Side-chain edits in a minibinder designed against spore protease YyaC

The target is YyaC, a spore protease from Bacillota, and the sequence used here may be one domain of the protein. Its binding site is mostly helical, with a few loop residues. The binder is a 63-residue minibinder. All complexes described here are models, and every binding outcome is a prediction drawn from them, not a measurement.

Target sequence: MPKGLRVSVDDALAAQKLGHSLWHDIRHLAPASHRLVALCIGSDRSTGDALGPLTGSFLEELACPQLKVMGTLAQPVHATNLENMMASLQTEPGKPCVIAIDACLGRLESVGKIALSAGALNPGAGVNKELPPVGDYNIVGIVNVSGFMEHLVLQNTRLHLVYRMANIIADAIATLCYRLATSYPAAGQGTRP

Starting binder: RKLTEEERVEKRKEVAEKFLKSKGYKGKLRISKRTKAIFIVLDGDQEMSDEEYDELYRLLARV

Predicted starting complex, target first:
């Protein structure tokens, strides 16, 4: 049984490897669901917290009918609005598969890696520790070292690293969209009465 | 000598096209402007197996 995949941003095939692993895992976790939600957690108030919103802003550009994006630079997701946004999903037909995306801090040798895991993103796993556990699947970018003075560390995280991670994650999810469109064309049309 | 990023992308396109042809798949390649990731869009109801995707990615990694 594979544990979650970790891929370096320096891997030239990072997006492909992540996308393939996402598809493999998601189709087993929610085979009946053809709808995806990207729950992109964070804000643009520090570079280390911007991974989610940057990813969300890139994902909106895909115009993927199967994918609903929650959390962008313009409309970030944080503790004060999460409950309302999640409630809006409950009014839609069909249960979507929710992929939570956030930054985290980790060991020095892990900085620059993107990690996939099944299950909810737990409090303390990402940099946004105020949130309840969310998502059916999660993607975290390890943006800097954990330890003392984490607020300052987040403020001094290189935006370039976060930008690279966001692009890779967005392309990985784009792979998922393309695979869904080819496997379940009716789900992408949305025309049933 | 090392390939430029542009040369590496072009070689990966060639590898992916040859791979699809060798397996009898018909489709198109889509290249992300963001990461230069190669996405495969197969015609009709074709679907590559997980093993075939793994093989392709190993070939692309060698470029």
């Amino acid at each position: 049984m594979p544990k979650g995949l970790r891929v370096s941003v320096d891997d030239a095939l990072a997006a492909q490897k992540l996308g393939h692993s996402l598809w493999h895992d998601i189709r087993h976790l929610a085979p009946a669901s053809h709808r995806l939600v990207a729950l992109c957690i964070g804000s643009d108030r520090s570079t280390g917290d911007a991974l989610g919103p940057l990813t969300g802003s890139f994902l909106e550009e895909l115009a993927c009918p199967q994918l609903k994006v929650m959390g962008t630079l313009a409309q970030p997701v944080h503790a004060t609005n999460l409950e309302n946004m999640m409630a809006s999903l409950q009014t839609e037909p069909g249960k979507p598969c929710v992929i939570a995306i956030d930054a985290c801090l980790g060991r020095l040798e892990s900085v620059g890696k993107i990690a996939l895991s099944a299950g909810a993103l737990n409090p303390g796993a990402g940099v946004n520790k105020e949130l309840p556990p969310v998502g059916d699947y999660n993607i975290v970018g390890i943006v800097n070292v954990s330890g003392f003075m984490e607020h300052l560390v987040l403020q001094n995280t290189r935006l370039h690293l976060v930008y690279r991670m966001a692009n890779i994650i967005a392309d990985a999810i784009a792979t998922l969209c393309y695979r869904l469109a080819t496997s379940y064309p009716a789900a992408g049309q949305g025309t049933r009465p | 000598r090392k390939l430029t990023e542009e040369e590496r992308v072009e070689k990966r396109k060639e590898v992916a096209e040859k791979f699809l042809k060798s397996k009898g798949y018909k489709g198109k390649l889509r290249i992300s402007k963001r990461t230069k990731a190669i996405f495969i869009v197969l015609d009709g109801d074709q679907e590559m197996s997980d093993e075939e995707y793994d093989e392709l990615y190993r070939l692309l990694a060698r470029v």

In the starting model, binder strand 1 and the following loop lie against target Phe58, Glu61 and the stretch from Asn167 to Tyr178. Strand 2 meets target Gln16, Asp171 and Thr175, while helix 2 covers target Leu13, Gln16 and His20. Each trial is compared with the parent sequence, meaning the best design up to that point.

Trial 1, T35Y/E47W, ranks far worse. In the parent, binder loop residue Thr35 packs against target Asn167, Ile168 and Asp171 and hydrogen-bonds to Asp171, whereas Glu47, in another loop, only grazes target Trp23 and Arg27. The variant cannot be placed reliably. Tyrosine may be too large for the snug threonine site, but the two edits cannot be judged separately.

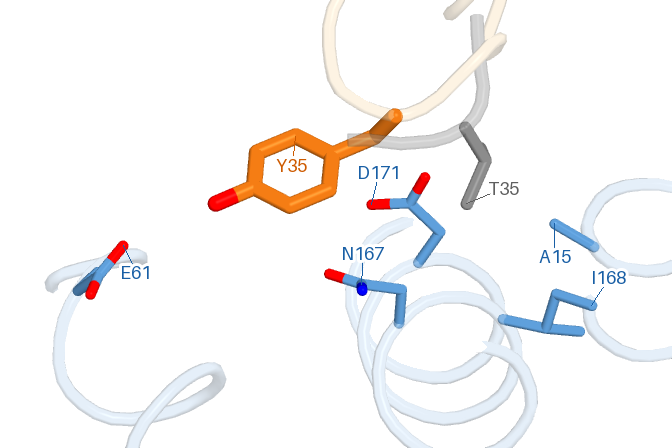
T35Y near target Asn167, Ile168 and Asp171, with the variant laid onto the earlier pose; in all close-ups the old side chain is gray, the new one orange and target residues blue. Only one of the repeated predictions is pictured each time, with dashes for its possible hydrogen bonds; a bond that most other predictions lack is treated as absent in the text.

Trial 2, I38D, is predicted to be harmful. Binder Ile38, on strand 2, makes only marginal contact with target Gln16, and the aspartate variant has no dependable pose. Lost contacts explain little here. Aspartate favors strands much less than isoleucine does, so it may unsettle the binder's own fold.

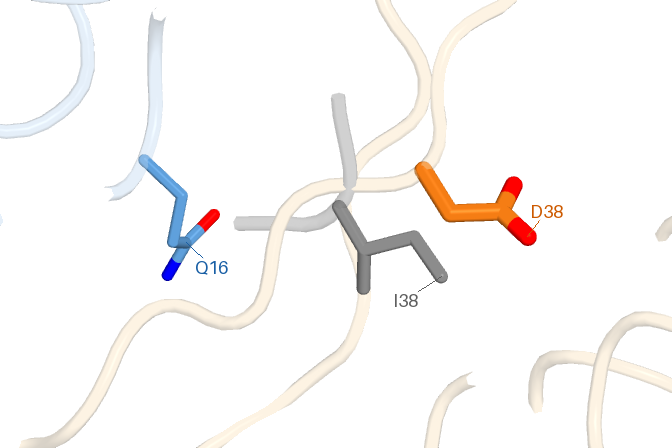
I38D beside target Gln16.

Trial 3, F39L, is predicted to stabilize the complex and gives a new parent sequence. On binder strand 2, phenylalanine packs against target Asp171 and Thr175, while leucine keeps only the Asp171 contact. The gains come further along the binder: Val41 packs against target Arg179, and the backbones of Leu42 and Asp45 hydrogen-bond to target Arg179 and Arg27, respectively. Although binder Thr35 loses target Ile168, the smaller side chain may let the strand settle closer.

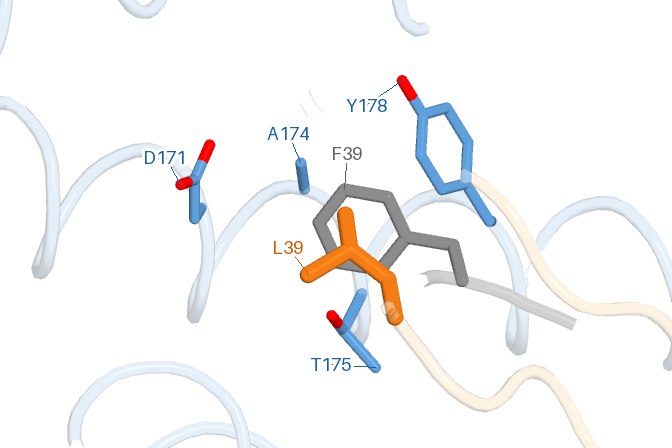
F39L with target Asp171, Ala174, Thr175 and Tyr178.

Trial 4, S32M/A37N, ranks better, and both edits are carried forward. On binder strand 1, Ser32 gives up a hydrogen bond to target Asp171, and methionine instead packs against Asp171 and Tyr178. On strand 2, Asn37 supplies a hydrogen bond to Asp171, which alanine had scarcely reached. The pair thus appears to add nonpolar contact while keeping the carboxylate paired. Binder Leu39 also gains target Tyr178, and the salt bridge from binder Glu47 moves from target Arg27 to Arg179.

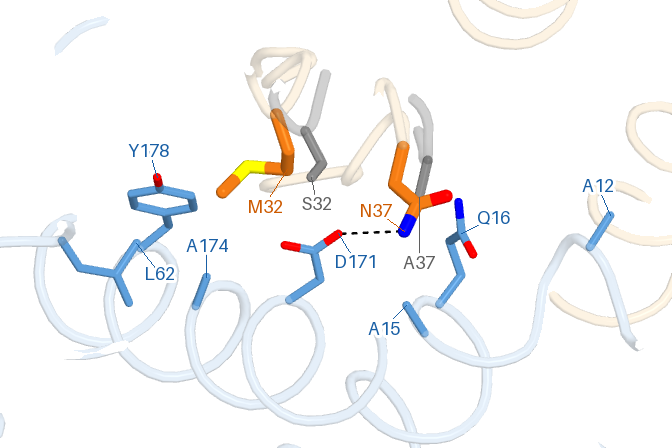
S32M/A37N with target Gln16, Leu62, Asp171, Ala174 and Tyr178.

Trial 5, M32K/N37V, is predicted to destabilize the complex severely. No reliable pose emerges. Lysine puts a charge where binder Met32 lay against target Tyr178, and valine cannot reproduce the hydrogen bond from binder Asn37 to target Asp171. Either change could be responsible.

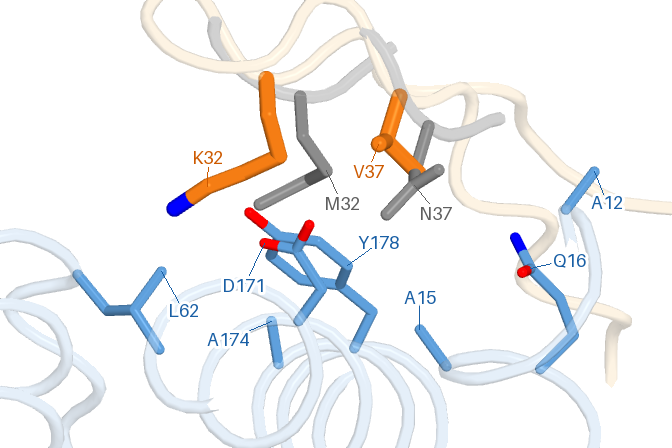
M32K/N37V with target Gln16, Leu62, Asp171, Ala174 and Tyr178.

Trial 6, E47L, ranks worse. In the parent, this binder loop glutamate hydrogen-bonds to target His20 and Trp23 and forms a salt bridge with Arg179. Leucine merely rests against target Arg27, probably a poor exchange in such a polar, basic patch.

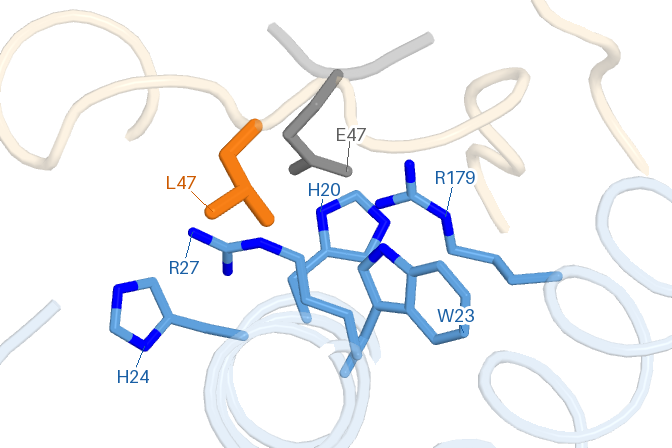
E47L with target His20, Trp23, His24, Arg27 and Arg179.

Trial 7, Y57E, is predicted to be harmful. Tyr57, on binder helix 2, packs against target Leu13, Gln16 and Lys17 and hydrogen-bonds to the Gln16 backbone. Glutamate forms a salt bridge with Lys17 but also presses against the negatively charged target Asp11. Repulsion and the loss of packing on Leu13 plausibly outweigh the new ion pair. Contacts shift elsewhere too, with binder Val41 and Gly44 releasing target Arg179 and Ser183.

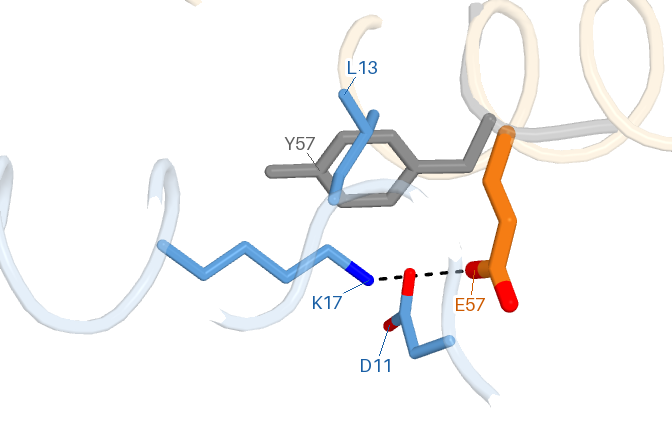
Y57E with target Asp11, Leu13 and Lys17, the old binder laid onto the new pose.

Trial 8, Y53F/L60W, is predicted to be helpful, and the variant becomes the parent sequence. Both positions lie on binder helix 2. Tyr53 packed against target His20, whereas phenylalanine also reaches Gln16 and Lys17. Trp60 keeps the contact that leucine made with target Leu13, offering a larger nonpolar face. Binder Met48 gains a backbone hydrogen bond to target His20, Glu47 returns from target Arg179 to Arg27, and Tyr57 loses target Gln16. Broader aromatic packing may explain the gain, though neither edit is tested alone.

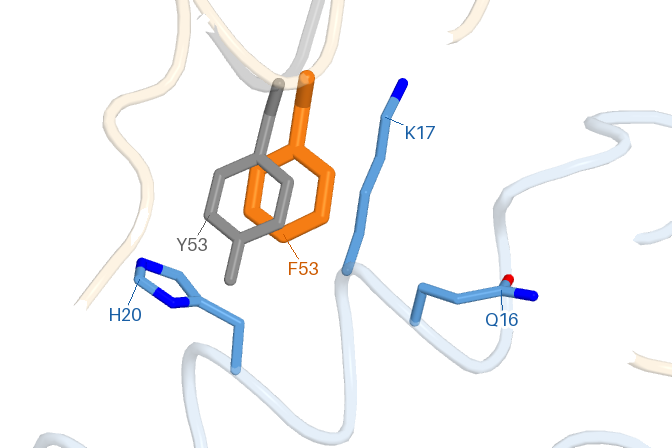
Y53F with target Gln16, Lys17 and His20, the old binder laid onto the new pose.

Trial 9, M32Y, ranks much worse. Binder Met32 packs against target Tyr178, whereas tyrosine contacts Asp171 and Ala174 and hydrogen-bonds to the Thr175 backbone. Meanwhile binder Leu39 loses target Tyr178 and Thr35 stops packing on target Asp171. The rigid ring seems to disturb neighbors that flexible methionine accommodates.

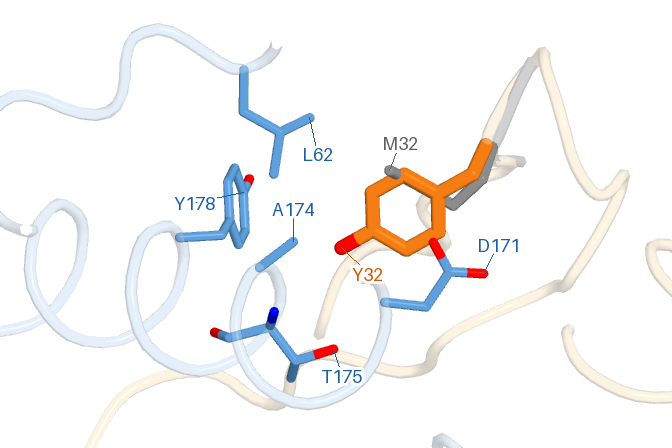
M32Y with target Leu62, Asp171, Ala174, Thr175 and Tyr178.

Trial 10, R34Q, is predicted to be very harmful. Arg34, in the loop after binder strand 1, packs against target Phe58 and forms a salt bridge with Glu61. The shorter, neutral glutamine does neither and hydrogen-bonds to target Tyr163 instead. Packing by binder Thr35 and Leu39 also diminishes, suggesting that arginine's reach and charge anchor this end of the interface.

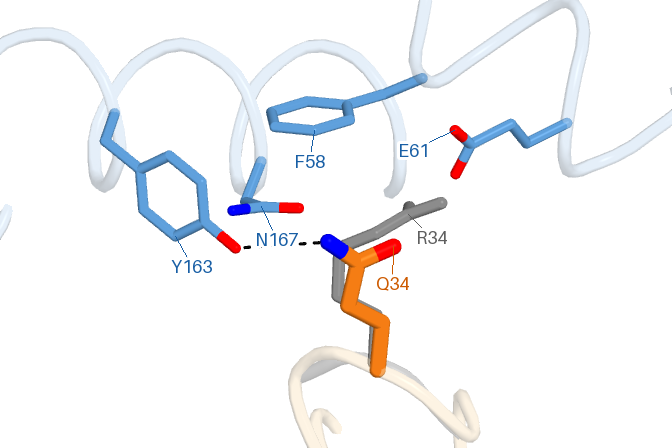
R34Q with target Phe58, Glu61, Tyr163 and Asn167.

Trial 11, N37R/I40L, ranks far below the parent sequence. Both edits are on binder strand 2. Arginine replaces the Asn37 hydrogen bond to target Asp171 with a salt bridge and also packs against target Ala15. Ile40 only brushed target Gln16 and Thr175, while Leu40 forms a backbone hydrogen bond to Gln16. Binder Ile38 loses its own backbone bond to that residue, and Leu39 moves from target Tyr178 toward Ala15 and Gln16. The strand appears to shift, at a cost the salt bridge does not offset.

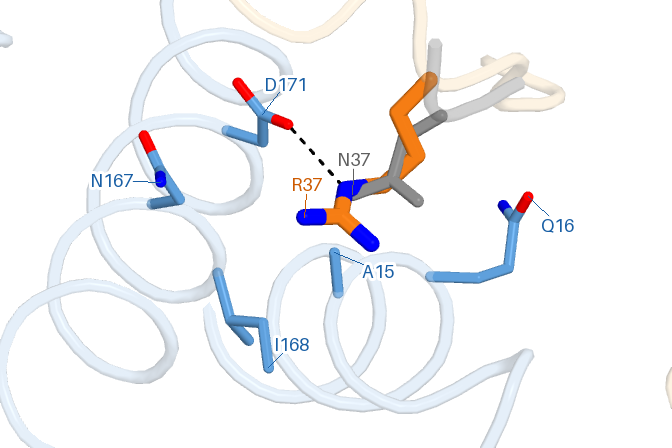
N37R with target Ala15, Gln16, Asn167, Ile168 and Asp171.

Trial 12, N37S, is predicted to destabilize the complex greatly. Serine at this binder position touches target Gln16 and loses the hydrogen bond to Asp171, presumably because it is too short. Despite added contacts at binder Thr35, Ile38 loses its backbone bond to target Gln16 and Val41 leaves target Tyr178. This single edit supports a specific role for asparagine in positioning the strand.

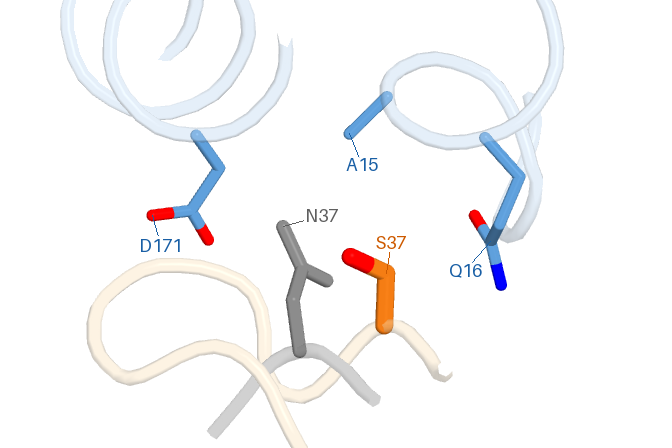
N37S with target Ala15, Gln16 and Asp171.

Trial 13, I40L, ranks far worse. Unlike the marginally contacting isoleucine, binder Leu40 packs against target Gln16 and forms a backbone hydrogen bond to it. Again binder Ile38 loses its bond to Gln16 and Leu39 loses target Tyr178. Isoleucine's branching near the backbone may help hold the strand in place. Because this edit is so damaging alone, trial 11 cannot establish the effect of Arg37.

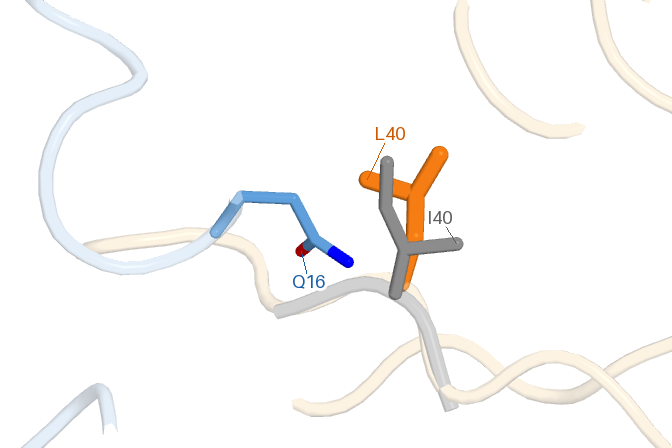
I40L beside target Gln16.

Trial 14, Y57I, is predicted to be helpful and is kept. In the parent, binder Tyr57 lies against target Ala12 and Leu13, while isoleucine packs against Leu13 and Lys17. A compact nonpolar side chain seems to fit here without the charge conflict of glutamate. Binder Leu39 and Leu42 gain packing on target Ala174 and Arg179, respectively. Binder Asp45 takes over the salt bridge to target Arg27 from Glu47, which also loses its His20 contact and its hydrogen bond to target His24.

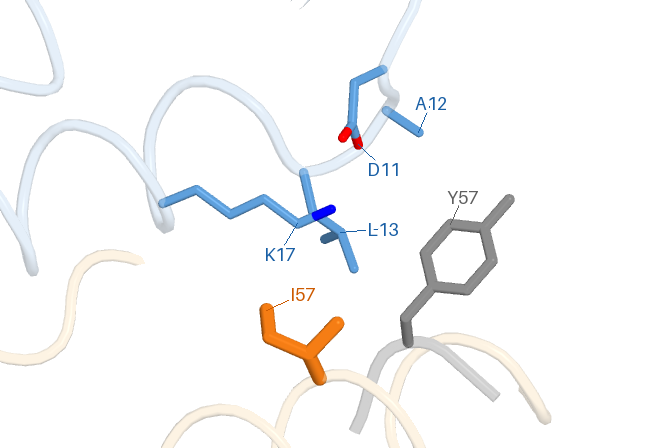
Y57I with target Asp11, Ala12, Leu13 and Lys17.

Trial 15, I38V/G44A, is predicted to be harmless but no better, so the parent sequence stands. Valine, branched like isoleucine, preserves the backbone hydrogen bond from binder strand 2 to target Gln16. In the following loop, alanine trades the backbone bonds of Gly44 to target Arg179 and Ser183 for packing on Ser183. Binder Glu47 gains a hydrogen bond to target Trp23, while Leu39 loses packing and Asp45 loses its salt bridge. These contacts do not readily explain the even result.

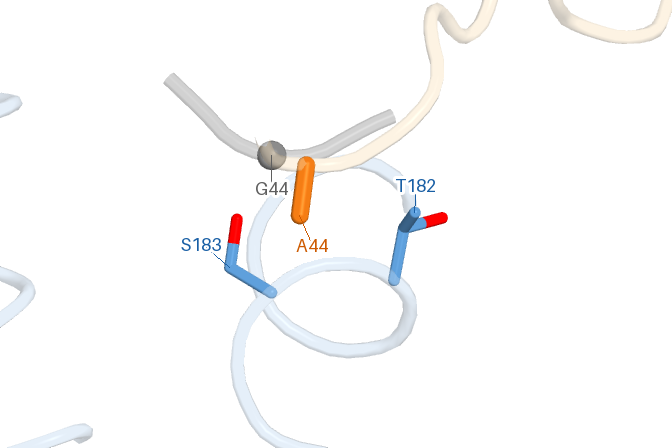
G44A with target Thr182 and Ser183.

The best design overall comes from trial 14 and carries S32M/A37N/F39L/Y53F/Y57I/L60W. It ranks far better than the starting binder, and its interface is modeled with confidence.

Final binder: RKLTEEERVEKRKEVAEKFLKSKGYKGKLRIMKRTKNILIVLDGDQEMSDEEFDELIRLWARV

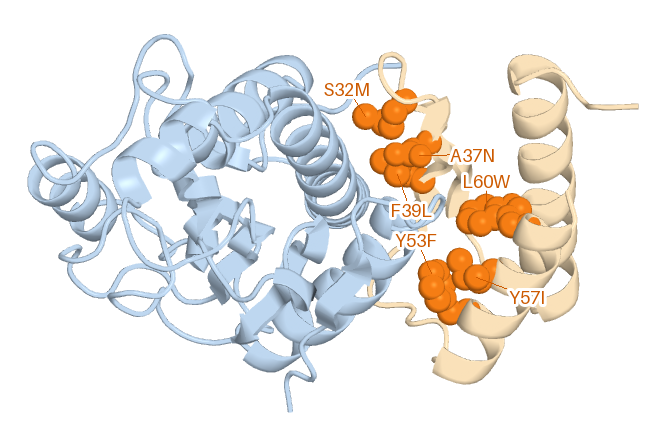
The final complex, with the target pale blue, the binder pale orange and side chains that differ from the start as orange spheres.

Against this target, the predictions favor a binder that pairs Asp171 with modest polar side chains, Thr35 and Asn37, and meets Phe58 and Glu61 with a long cationic one, Arg34. Target Ala174 and Tyr178 suit nonaromatic hydrophobic partners, binder Met32 and Leu39. Branched residues at binder positions 38 and 40 appear to keep strand 2 aligned on target Gln16. Binder helix 2 does best with a nonpolar face, Phe53, Ile57 and Trp60, across target Leu13, Gln16, Lys17 and His20. The loop from binder Gly44 to Glu47 offers backbone hydrogen bonds and acidic side chains to the basic patch around target Arg27 and Arg179.

The predictions disfavor aromatic rings at binder positions 32 and 39, glutamine at 34, serine at 37, leucine at 40 or 47, and acidic residues at 38 or 57. They also caution against accepting a new hydrogen bond or salt bridge that comes at the expense of neighboring contacts.